The target is a DUF1320 domain-containing protein from Lentisphaerota.

Target sequence: MGNYLDYGTLEQRMTAVRLQALCNVEGAELTGLAAAVIERAEALVDSFAAVRYQVPMTRNELLEEWTLRIAEYELYKRGPGGAVPEKIRESYRECLDRLADLSAGKLQFSTAVSQPASARGQSLDVPGGESFFDSKSMNGY

Starting minibinder sequence: SEEEEEDEIISAEIDEILERILEILREFPSDDEEDIRIIRHMHPLIRFILDDDDADIKLIALTPLLRLLAIYLRRVAASRS

Backbone model:
């Protein structure tokens, strides 16, 4: 279903009861609403990654978890009253911090494919200044 | 509180920056498929910033958004020169 997160995984993590309560719908309408939330969460993940990497990336447990945390936050925020539990907000914020690290090149997946130099303009020239005594920066092209 | 008032001011300033970004994109359109792809990745970040009132959260998304904008504008400038 999704590139990083399937509906079944979201339902298993949150439970069907909680999903129904937050969305105030059932059946096909619930599945459709949840699929849209997953799609938006995946697009957000890809937007951070696209600064440096080709998207969608190779699926892994971290990309699944980040998508889960974003989707969960969005479901609570759209739910009755708009209240988001503090633990959910904290989990969401940590996820965003890791996504920011991904887009800055501070975090890398071994399977990630860097954007081509031509697509990023002169990224090879720009990263050269960041590789003082550290050659771990953007090796991919 | 004074901290909450400052946060609301910063959040509003970020929204204003976002409106400027949207104006820039409107002024410098492109039919190039790669340029359109870059703009498509900007859209989720723009919506994310618009949908949240927390300045700290908005700031997290603003940096990658500005990087994508810089990439886009560099490409558009190169194609018009």
């Amino acid at each position: 279903m999704g590139n990083y997160l399937d509906y079944g995984t979201l339902e298993q993590r949150m439970t069907a009861v909680r999903l129904q309560a937050l969305c105030n719908v059932e059946g096909a309408e619930l599945t459709g609403l949840a699929a849209a939330v997953i799609e938006r969460a995946e697009a957000l993940v890809d937007s951070f990654a696209a600064v440096r990497y080709q998207v969608p990336m190779t699926r892994n447990e971290l990309l699944e978890e980040w998508t889960l945390r974003i989707a969960e936050y969005e479901l609570y925020k759209r739910g009755p009253g708009g209240a988001v539990p503090e633990k959910i907000r904290e989990s969401y914020r940590e996820c965003l911090d890791r996504l920011a690290d991904l887009s800055a090149g501070k975090l890398q997946f071994s399977t990630a494919v860097s954007q081509p130099a031509s697509a990023r303009g002169q990224s090879l020239d720009v990263p050269g200044g960041e590789s003082f005594f550290d050659s771990k920066s953007m090796n991919g092209y | 509180s004074e901290e909450e008032e400052e946060d609301e001011i910063i959040s509003a300033e970020i929204d204003e920056i976002l409106e400027r970004i949207l104006e820039i994109l409107r002024e410098f359109p492109s039919d190039d498929e790669e340029d359109i792809r870059i703009i498509r990745h900007m859209h989720p970040l723009i919506r994310f910033i618009l949908d949240d009132d927390d300045a700290d959260i908005k700031l997290i998304a603003l940096t990658p958004l500005l990087r994508l904008l810089a990439i886009y504008l560099r490409r558009v400038a190169a194609s018009r020169s």

All structures and binding outcomes here are computed predictions, not experimental observations.

In round 1, with D56E, the binder's predicted affinity for the target stays about where it was. Asp56, in binder helix 3, only grazes target Arg93, while the longer glutamate reaches it to form a salt bridge. Binder Arg47 meanwhile loses contact with target Arg40, which may offset the gain. The starting design remains the running best.

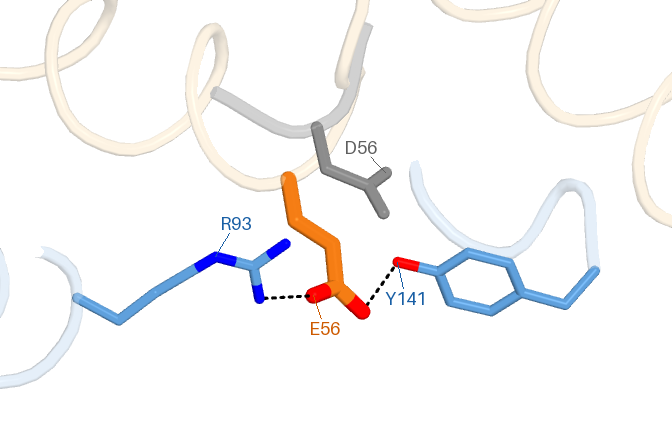
D56E, with the old side chain in gray, the new one in orange, and target Arg93 and Tyr141 in blue. The close-ups each come from a single predicted structure, whose polar contacts are dashed; the text goes by what most predictions agree on, which may be fewer bonds.

Round 2 combines E34L, R67E, L68P and R74K, which together appear to impair predicted binding severely. Binder Arg67 and Leu68 both rest against target Val51, and neither replacement holds a steady contact. The binder shifts, and its Ile60 leaves target Phe48. A proline at 68 could distort helix 3, but its effect cannot be separated from the other changes. All are dropped.

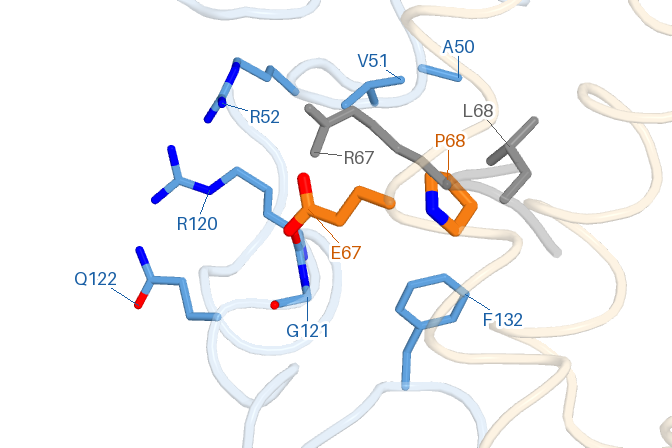
R67E and L68P, with target residues including Ala50, Val51 and Arg52.

In simulations of the complex, the H41Y variant of round 3 is predicted to bind about as favorably as the running best. Either ring, projecting from binder helix 2, lies against target Ala50 and Val55, and the backbone hydrogen bond to target Ser47 persists. Tyrosine seems to do the same job, and His41 stays.

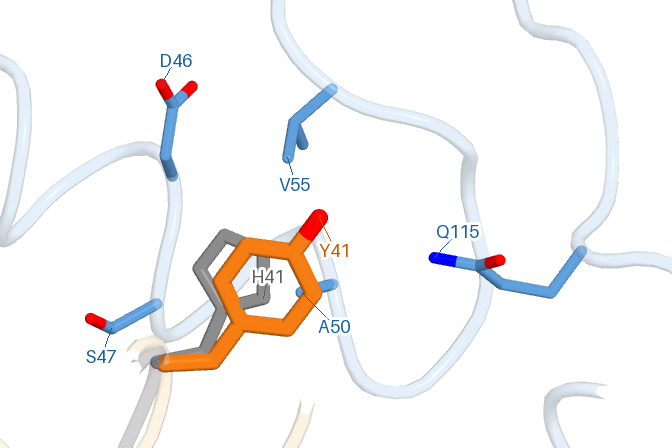
H41Y, with target Ser47, Ala50 and Val55.

R75H, applied in round 4, yields a binder predicted to match the running best. Arg75, in binder helix 3, only skims target Ser118 and Ala119, and histidine finds no lasting partner. The pose moves, but there was apparently little to lose here. The change is not kept.

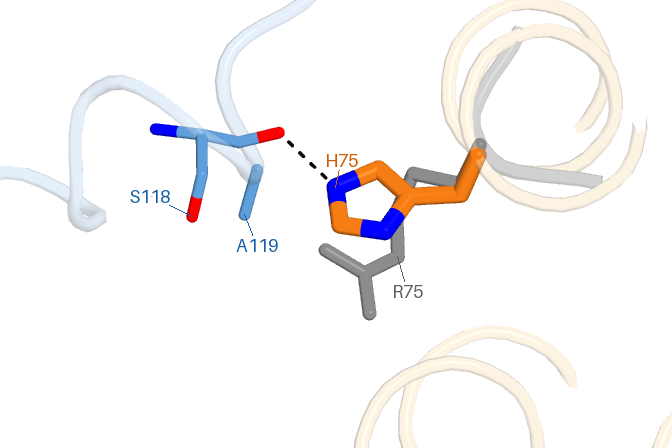
R75H near target Ser118 and Ala119, with the old binder laid onto the new pose.

Judged against the running best, the E34F variant of round 5 has a modelled hold that is neither firmer nor looser. Glu34, in binder helix 2, has no steady target contact, and phenylalanine merely brushes target Gln115, probably burying too little surface to matter. Glu34 stays.

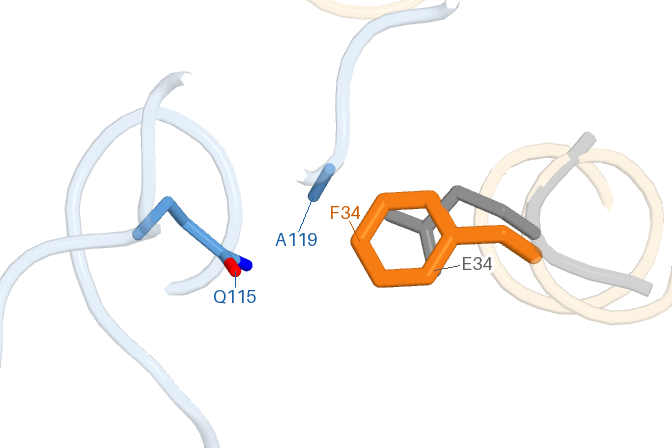
E34F, with target Gln115 and Ala119.

The bottom line on L45Y, in round 6, is far poorer predicted binding. Leu45, in binder helix 2, nestles against target Ser47 and Phe48. With tyrosine, the binder cannot be placed reliably on the target, so there are no new contacts to read. The larger, hydroxyl-bearing ring may not fit the space, and the change is discarded.

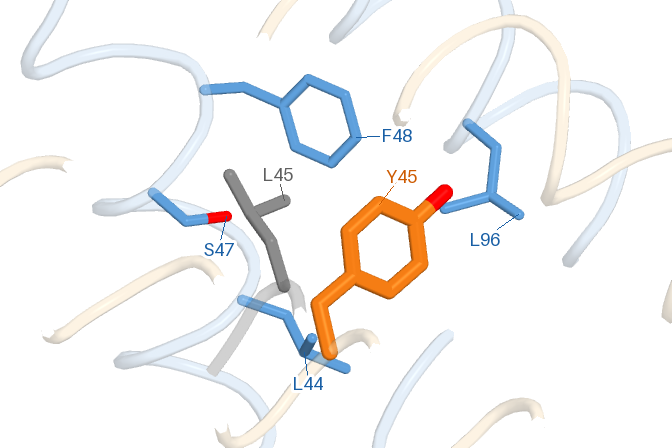
L45Y, with target Leu44, Ser47, Phe48 and Leu96.

With L45E, in round 7, predicted affinity falls steeply. Glutamate hydrogen-bonds to target Ser47 but gives up target Phe48. Binder His41 also loses its hydrogen bond to target Ser47, and binder Asp52 its salt bridge to target Lys77; new polar contacts elsewhere do not compensate. Read alongside the tyrosine result, this suggests that position 45 needs a nonpolar side chain of moderate size. Leu45 stays.

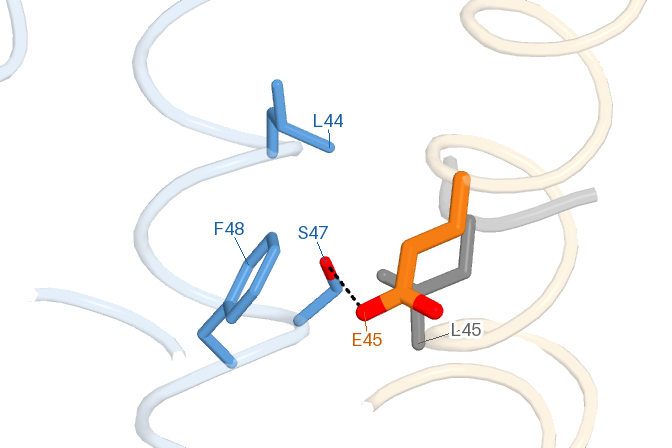
L45E, with target Leu44, Ser47 and Phe48.

In round 8, R75A appears to have no real effect on predicted binding. Arginine's faint contacts give way to a backbone hydrogen bond with target Arg120, which also forms a salt bridge with binder Asp35. As histidine was equally neutral, the side chain at 75 probably matters little. The change is set aside.

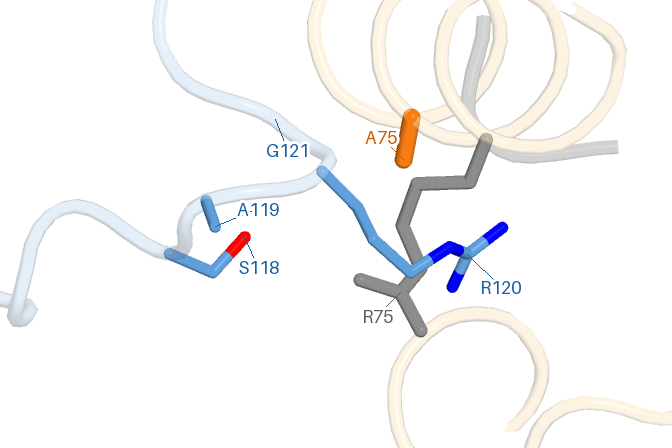
R75A, with target Ser118, Ala119 and Arg120.

In simulations, the R67M variant of round 9 is predicted to bind more favorably than the running best. Arg67, in binder helix 3, touches target Val51 but puts a positive charge close to target Arg52. Methionine keeps the Val51 contact, reaches target Ser103 and carries no charge, so relief of repulsion is a plausible cause. Binder Glu34 also gains contact with target Ala119, and binder Ile71 and Arg74 with target Arg120. This variant becomes the running best.

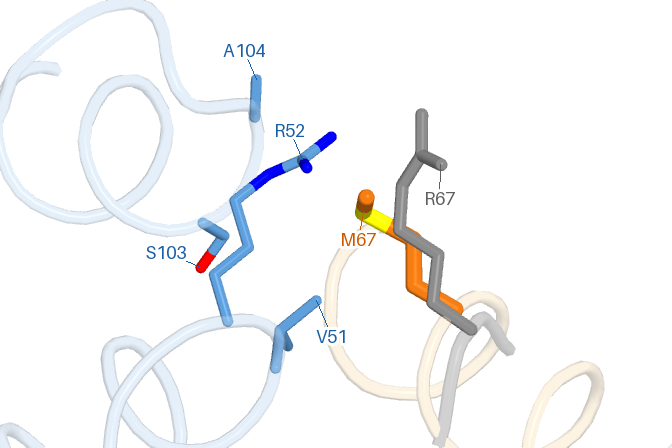
R67M, with target Val51, Arg52 and Ser103.

S81Q, applied in round 10, yields a binder computed to be equivalent to the running best. Neither side chain at the binder's C-terminus engages the target steadily, and binder Arg74 moves its hydrogen bond from the backbone of target Arg120 to that of Gly121. The change is not kept.

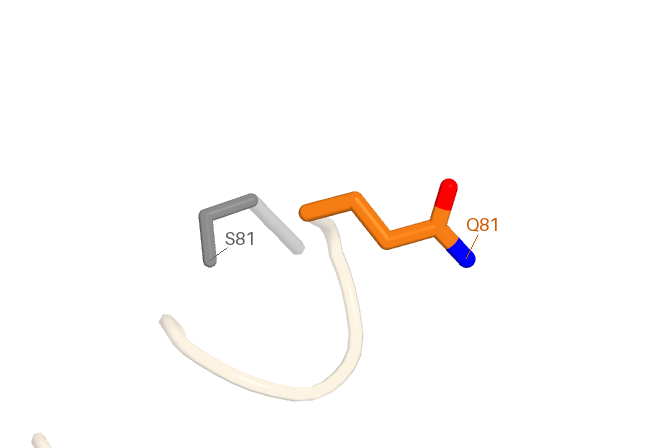
S81Q, with no target residue near enough to be drawn.

Set against the running best, the I38F variant of round 11 has a looser predicted hold. Ile38, in binder helix 2, hardly reaches target Ala119, whereas phenylalanine settles against target Gln115. The binder shifts, losing the salt bridge from its Asp52 to target Lys77 and the hydrogen bond from its Arg74 to target Arg120. Accommodating the ring seems to cost more than it gains, so Ile38 stays.

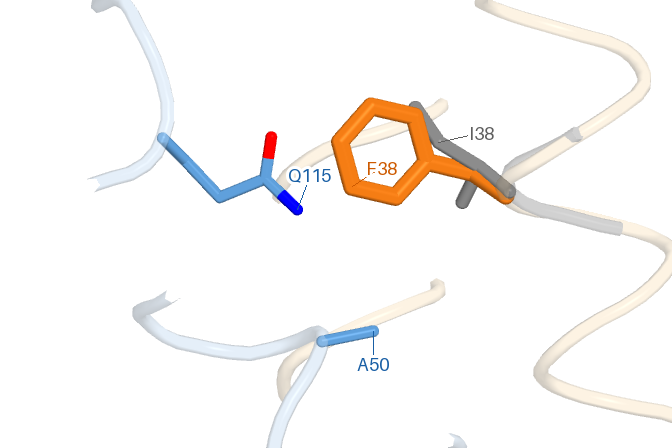
I38F near target Ala50 and Gln115, with the old binder laid onto the new pose.

For P64F, in round 12, the bottom line is much poorer predicted binding. Pro64, in binder helix 3, sits against target Phe48, and with phenylalanine no dependable bound arrangement emerges. The helices probably approach too closely here to admit a bulky ring. The change is dropped.

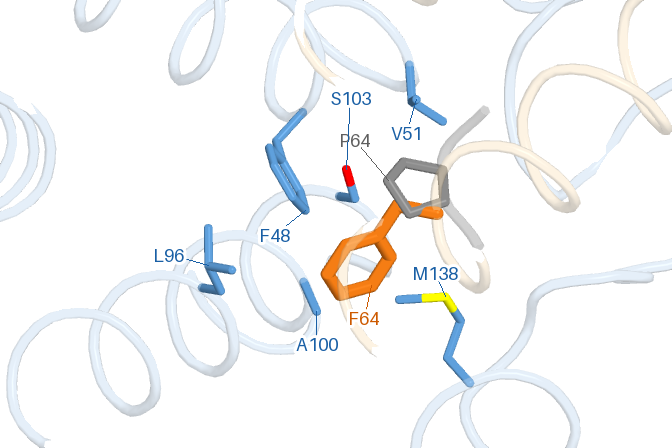
P64F, with target Phe48, Val51, Leu96 and Ala100.

With D52E, in round 13, predicted affinity rises. Asp52, in the loop between binder helices 2 and 3, forms a salt bridge with target Lys77. Glutamate preserves it and adds a hydrogen bond to target Tyr73, so its extra reach may be what helps in this pose. D52E joins R67M in the running best.

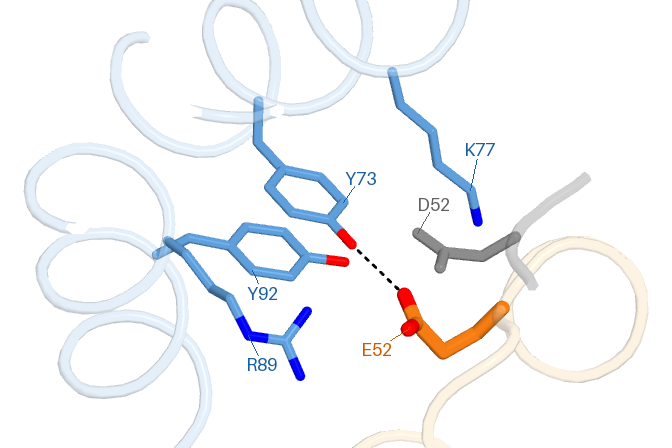
D52E, with target Tyr73, Lys77, Arg89 and Tyr92.

Round 14 combines R37A, P44T, P64A and S81Q, which together appear to improve predicted binding. Binder Thr44 touches target Ala43 and Ser47, where the outgoing proline touched only Ala43, and binder Ala64 keeps proline's contact with target Phe48. Binder Ala37 and Gln81 have no steady partners. The pose shifts, bringing binder His41 to target Asp46, binder Glu52 to target Tyr92 and binder Leu68 to target Ala50. Replacing prolines may regularize helices 2 and 3, but no single change can take the credit, and S81Q alone was neutral. All four are carried forward.

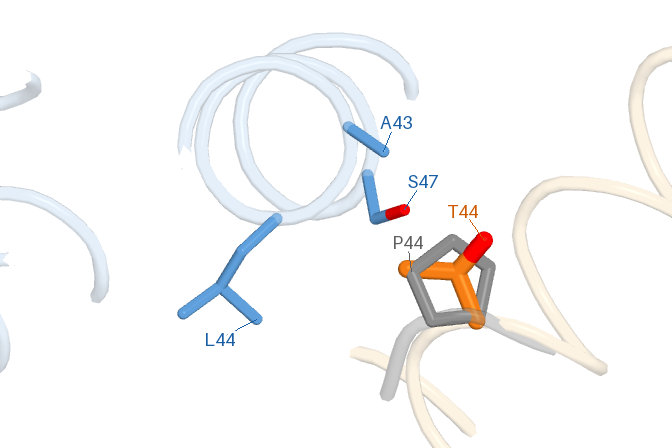
P44T, with target Ala43, Leu44 and Ser47.

In simulations, the M67D variant of round 15 is computed to bind about as favorably as the running best. Aspartate still touches target Val51 but no longer reaches Ser103. That a short acid can stand in for methionine suggests the earlier gain came more from removing arginine than from adding nonpolar surface. Met67 stays.

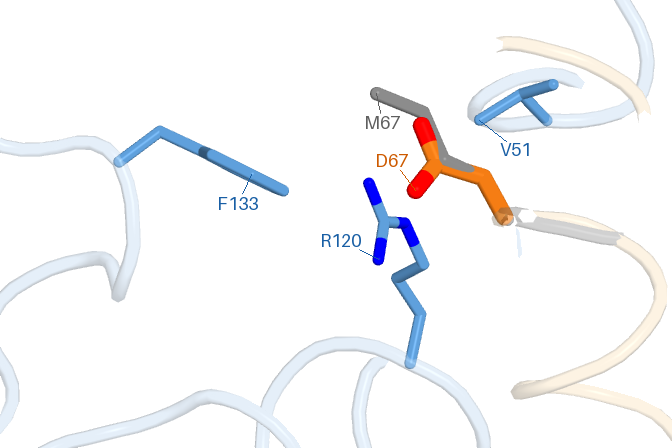
M67D near target Val51, Arg120 and Phe133, with the old binder laid onto the new pose.

E52D, applied in round 16, yields a binder predicted to be on a par with the running best. Glutamate's hydrogen bond to target Tyr92 is exchanged, in a shifted pose, for aspartate's hydrogen bond to target Tyr73 and salt bridge to target Arg89. Glutamate's earlier advantage thus seems to depend on the surrounding design. Glu52 is retained.

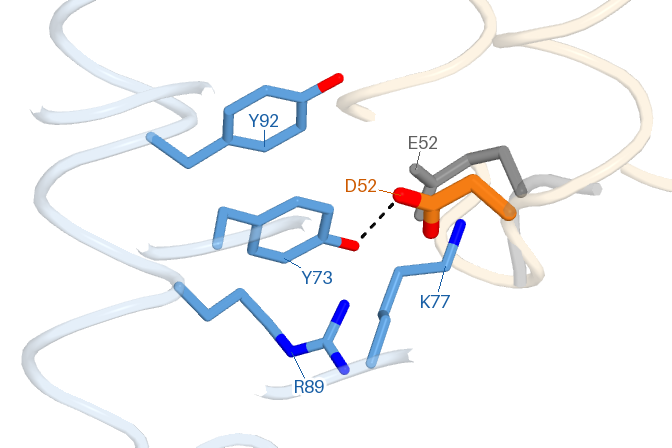
E52D, with target Tyr73, Lys77, Arg89 and Tyr92.

Compared with the running best, the D51E variant of round 17 has a modelled hold that is no firmer and no looser. Asp51, at the end of binder helix 2, makes a backbone hydrogen bond to target Lys77; glutamate instead forms a salt bridge with target Arg40. The accompanying shift brings binder Arg47 near that same positive residue, perhaps cancelling any benefit. Asp51 stays.

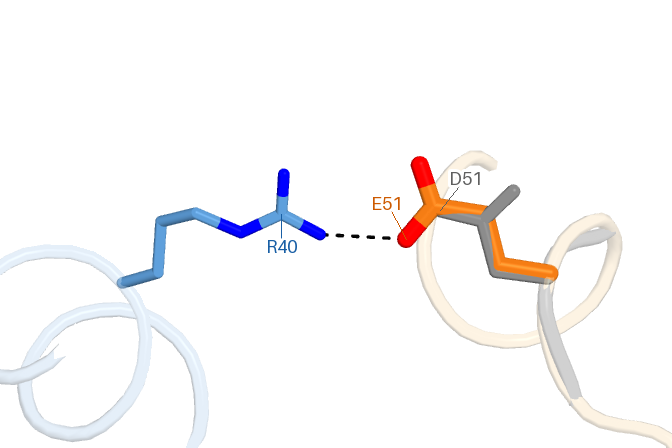
D51E near target Arg40, with the old binder laid onto the new pose.

The bottom line on I57T, in round 18, is that predicted binding is essentially unaffected. Ile57, in binder helix 3, leans on target Tyr92, while threonine meets target Leu96 and binder Ile60 picks up target Arg93. The trade looks even, and Ile57 stays.

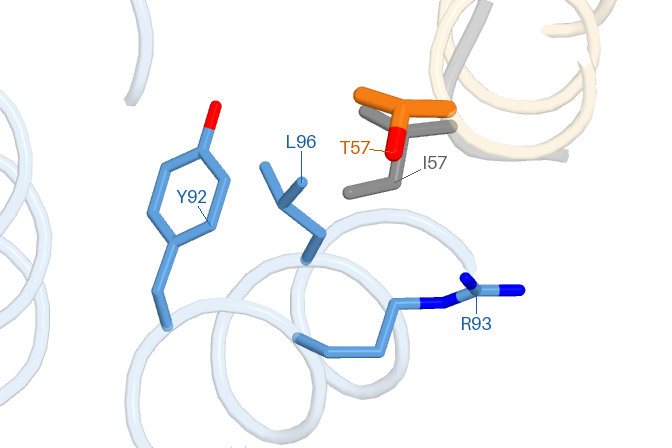
I57T, with target Tyr92, Arg93 and Leu96.

The best design overall comes from round 14. It carries R37A, P44T, D52E, P64A, R67M and S81Q, and is predicted to bind far better than the starting design, with a confidently modelled interface.

Final sequence: SEEEEEDEIISAEIDEILERILEILREFPSDDEEDIAIIRHMHTLIRFILDEDDADIKLIALTALLMLLAIYLRRVAASRQ

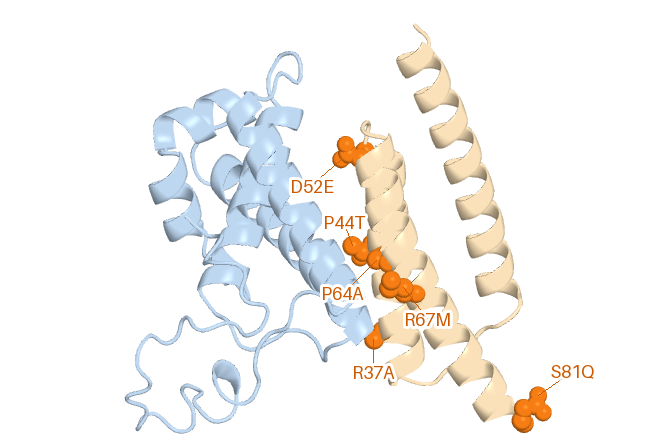
The final complex, with the target in pale blue, the binder in pale orange and side chains that differ from the start as orange spheres.

The predictions favor a binder that lays two helices across the largely nonpolar surface around target Phe48 and Val51. Binder Leu45, Ile60 and Ala64 gather around target Phe48, while the binder's own Phe48 covers target Leu44, Tyr92 and Leu96, and binder Met67, Leu68 and Ile71 meet target Val51. Leucine is favored at 45 and a small side chain at 64. Near target Ser47, histidine or tyrosine serves at binder position 41, and threonine is accommodated at 44. Position 67 suits a neutral or acidic residue, and either acid at 52 finds partners among target Tyr73, Lys77, Arg89 and Tyr92.

The predictions disfavor aromatic bulk at binder positions 38, 45 and 64, an acid at 45, and arginine at 67 beside target Arg52. Prolines in the contact helices also look worth avoiding, though that evidence comes only from combined changes. Single changes at 34, 75 and 81, and new salt bridges from 51 and 56, bring no predicted gain.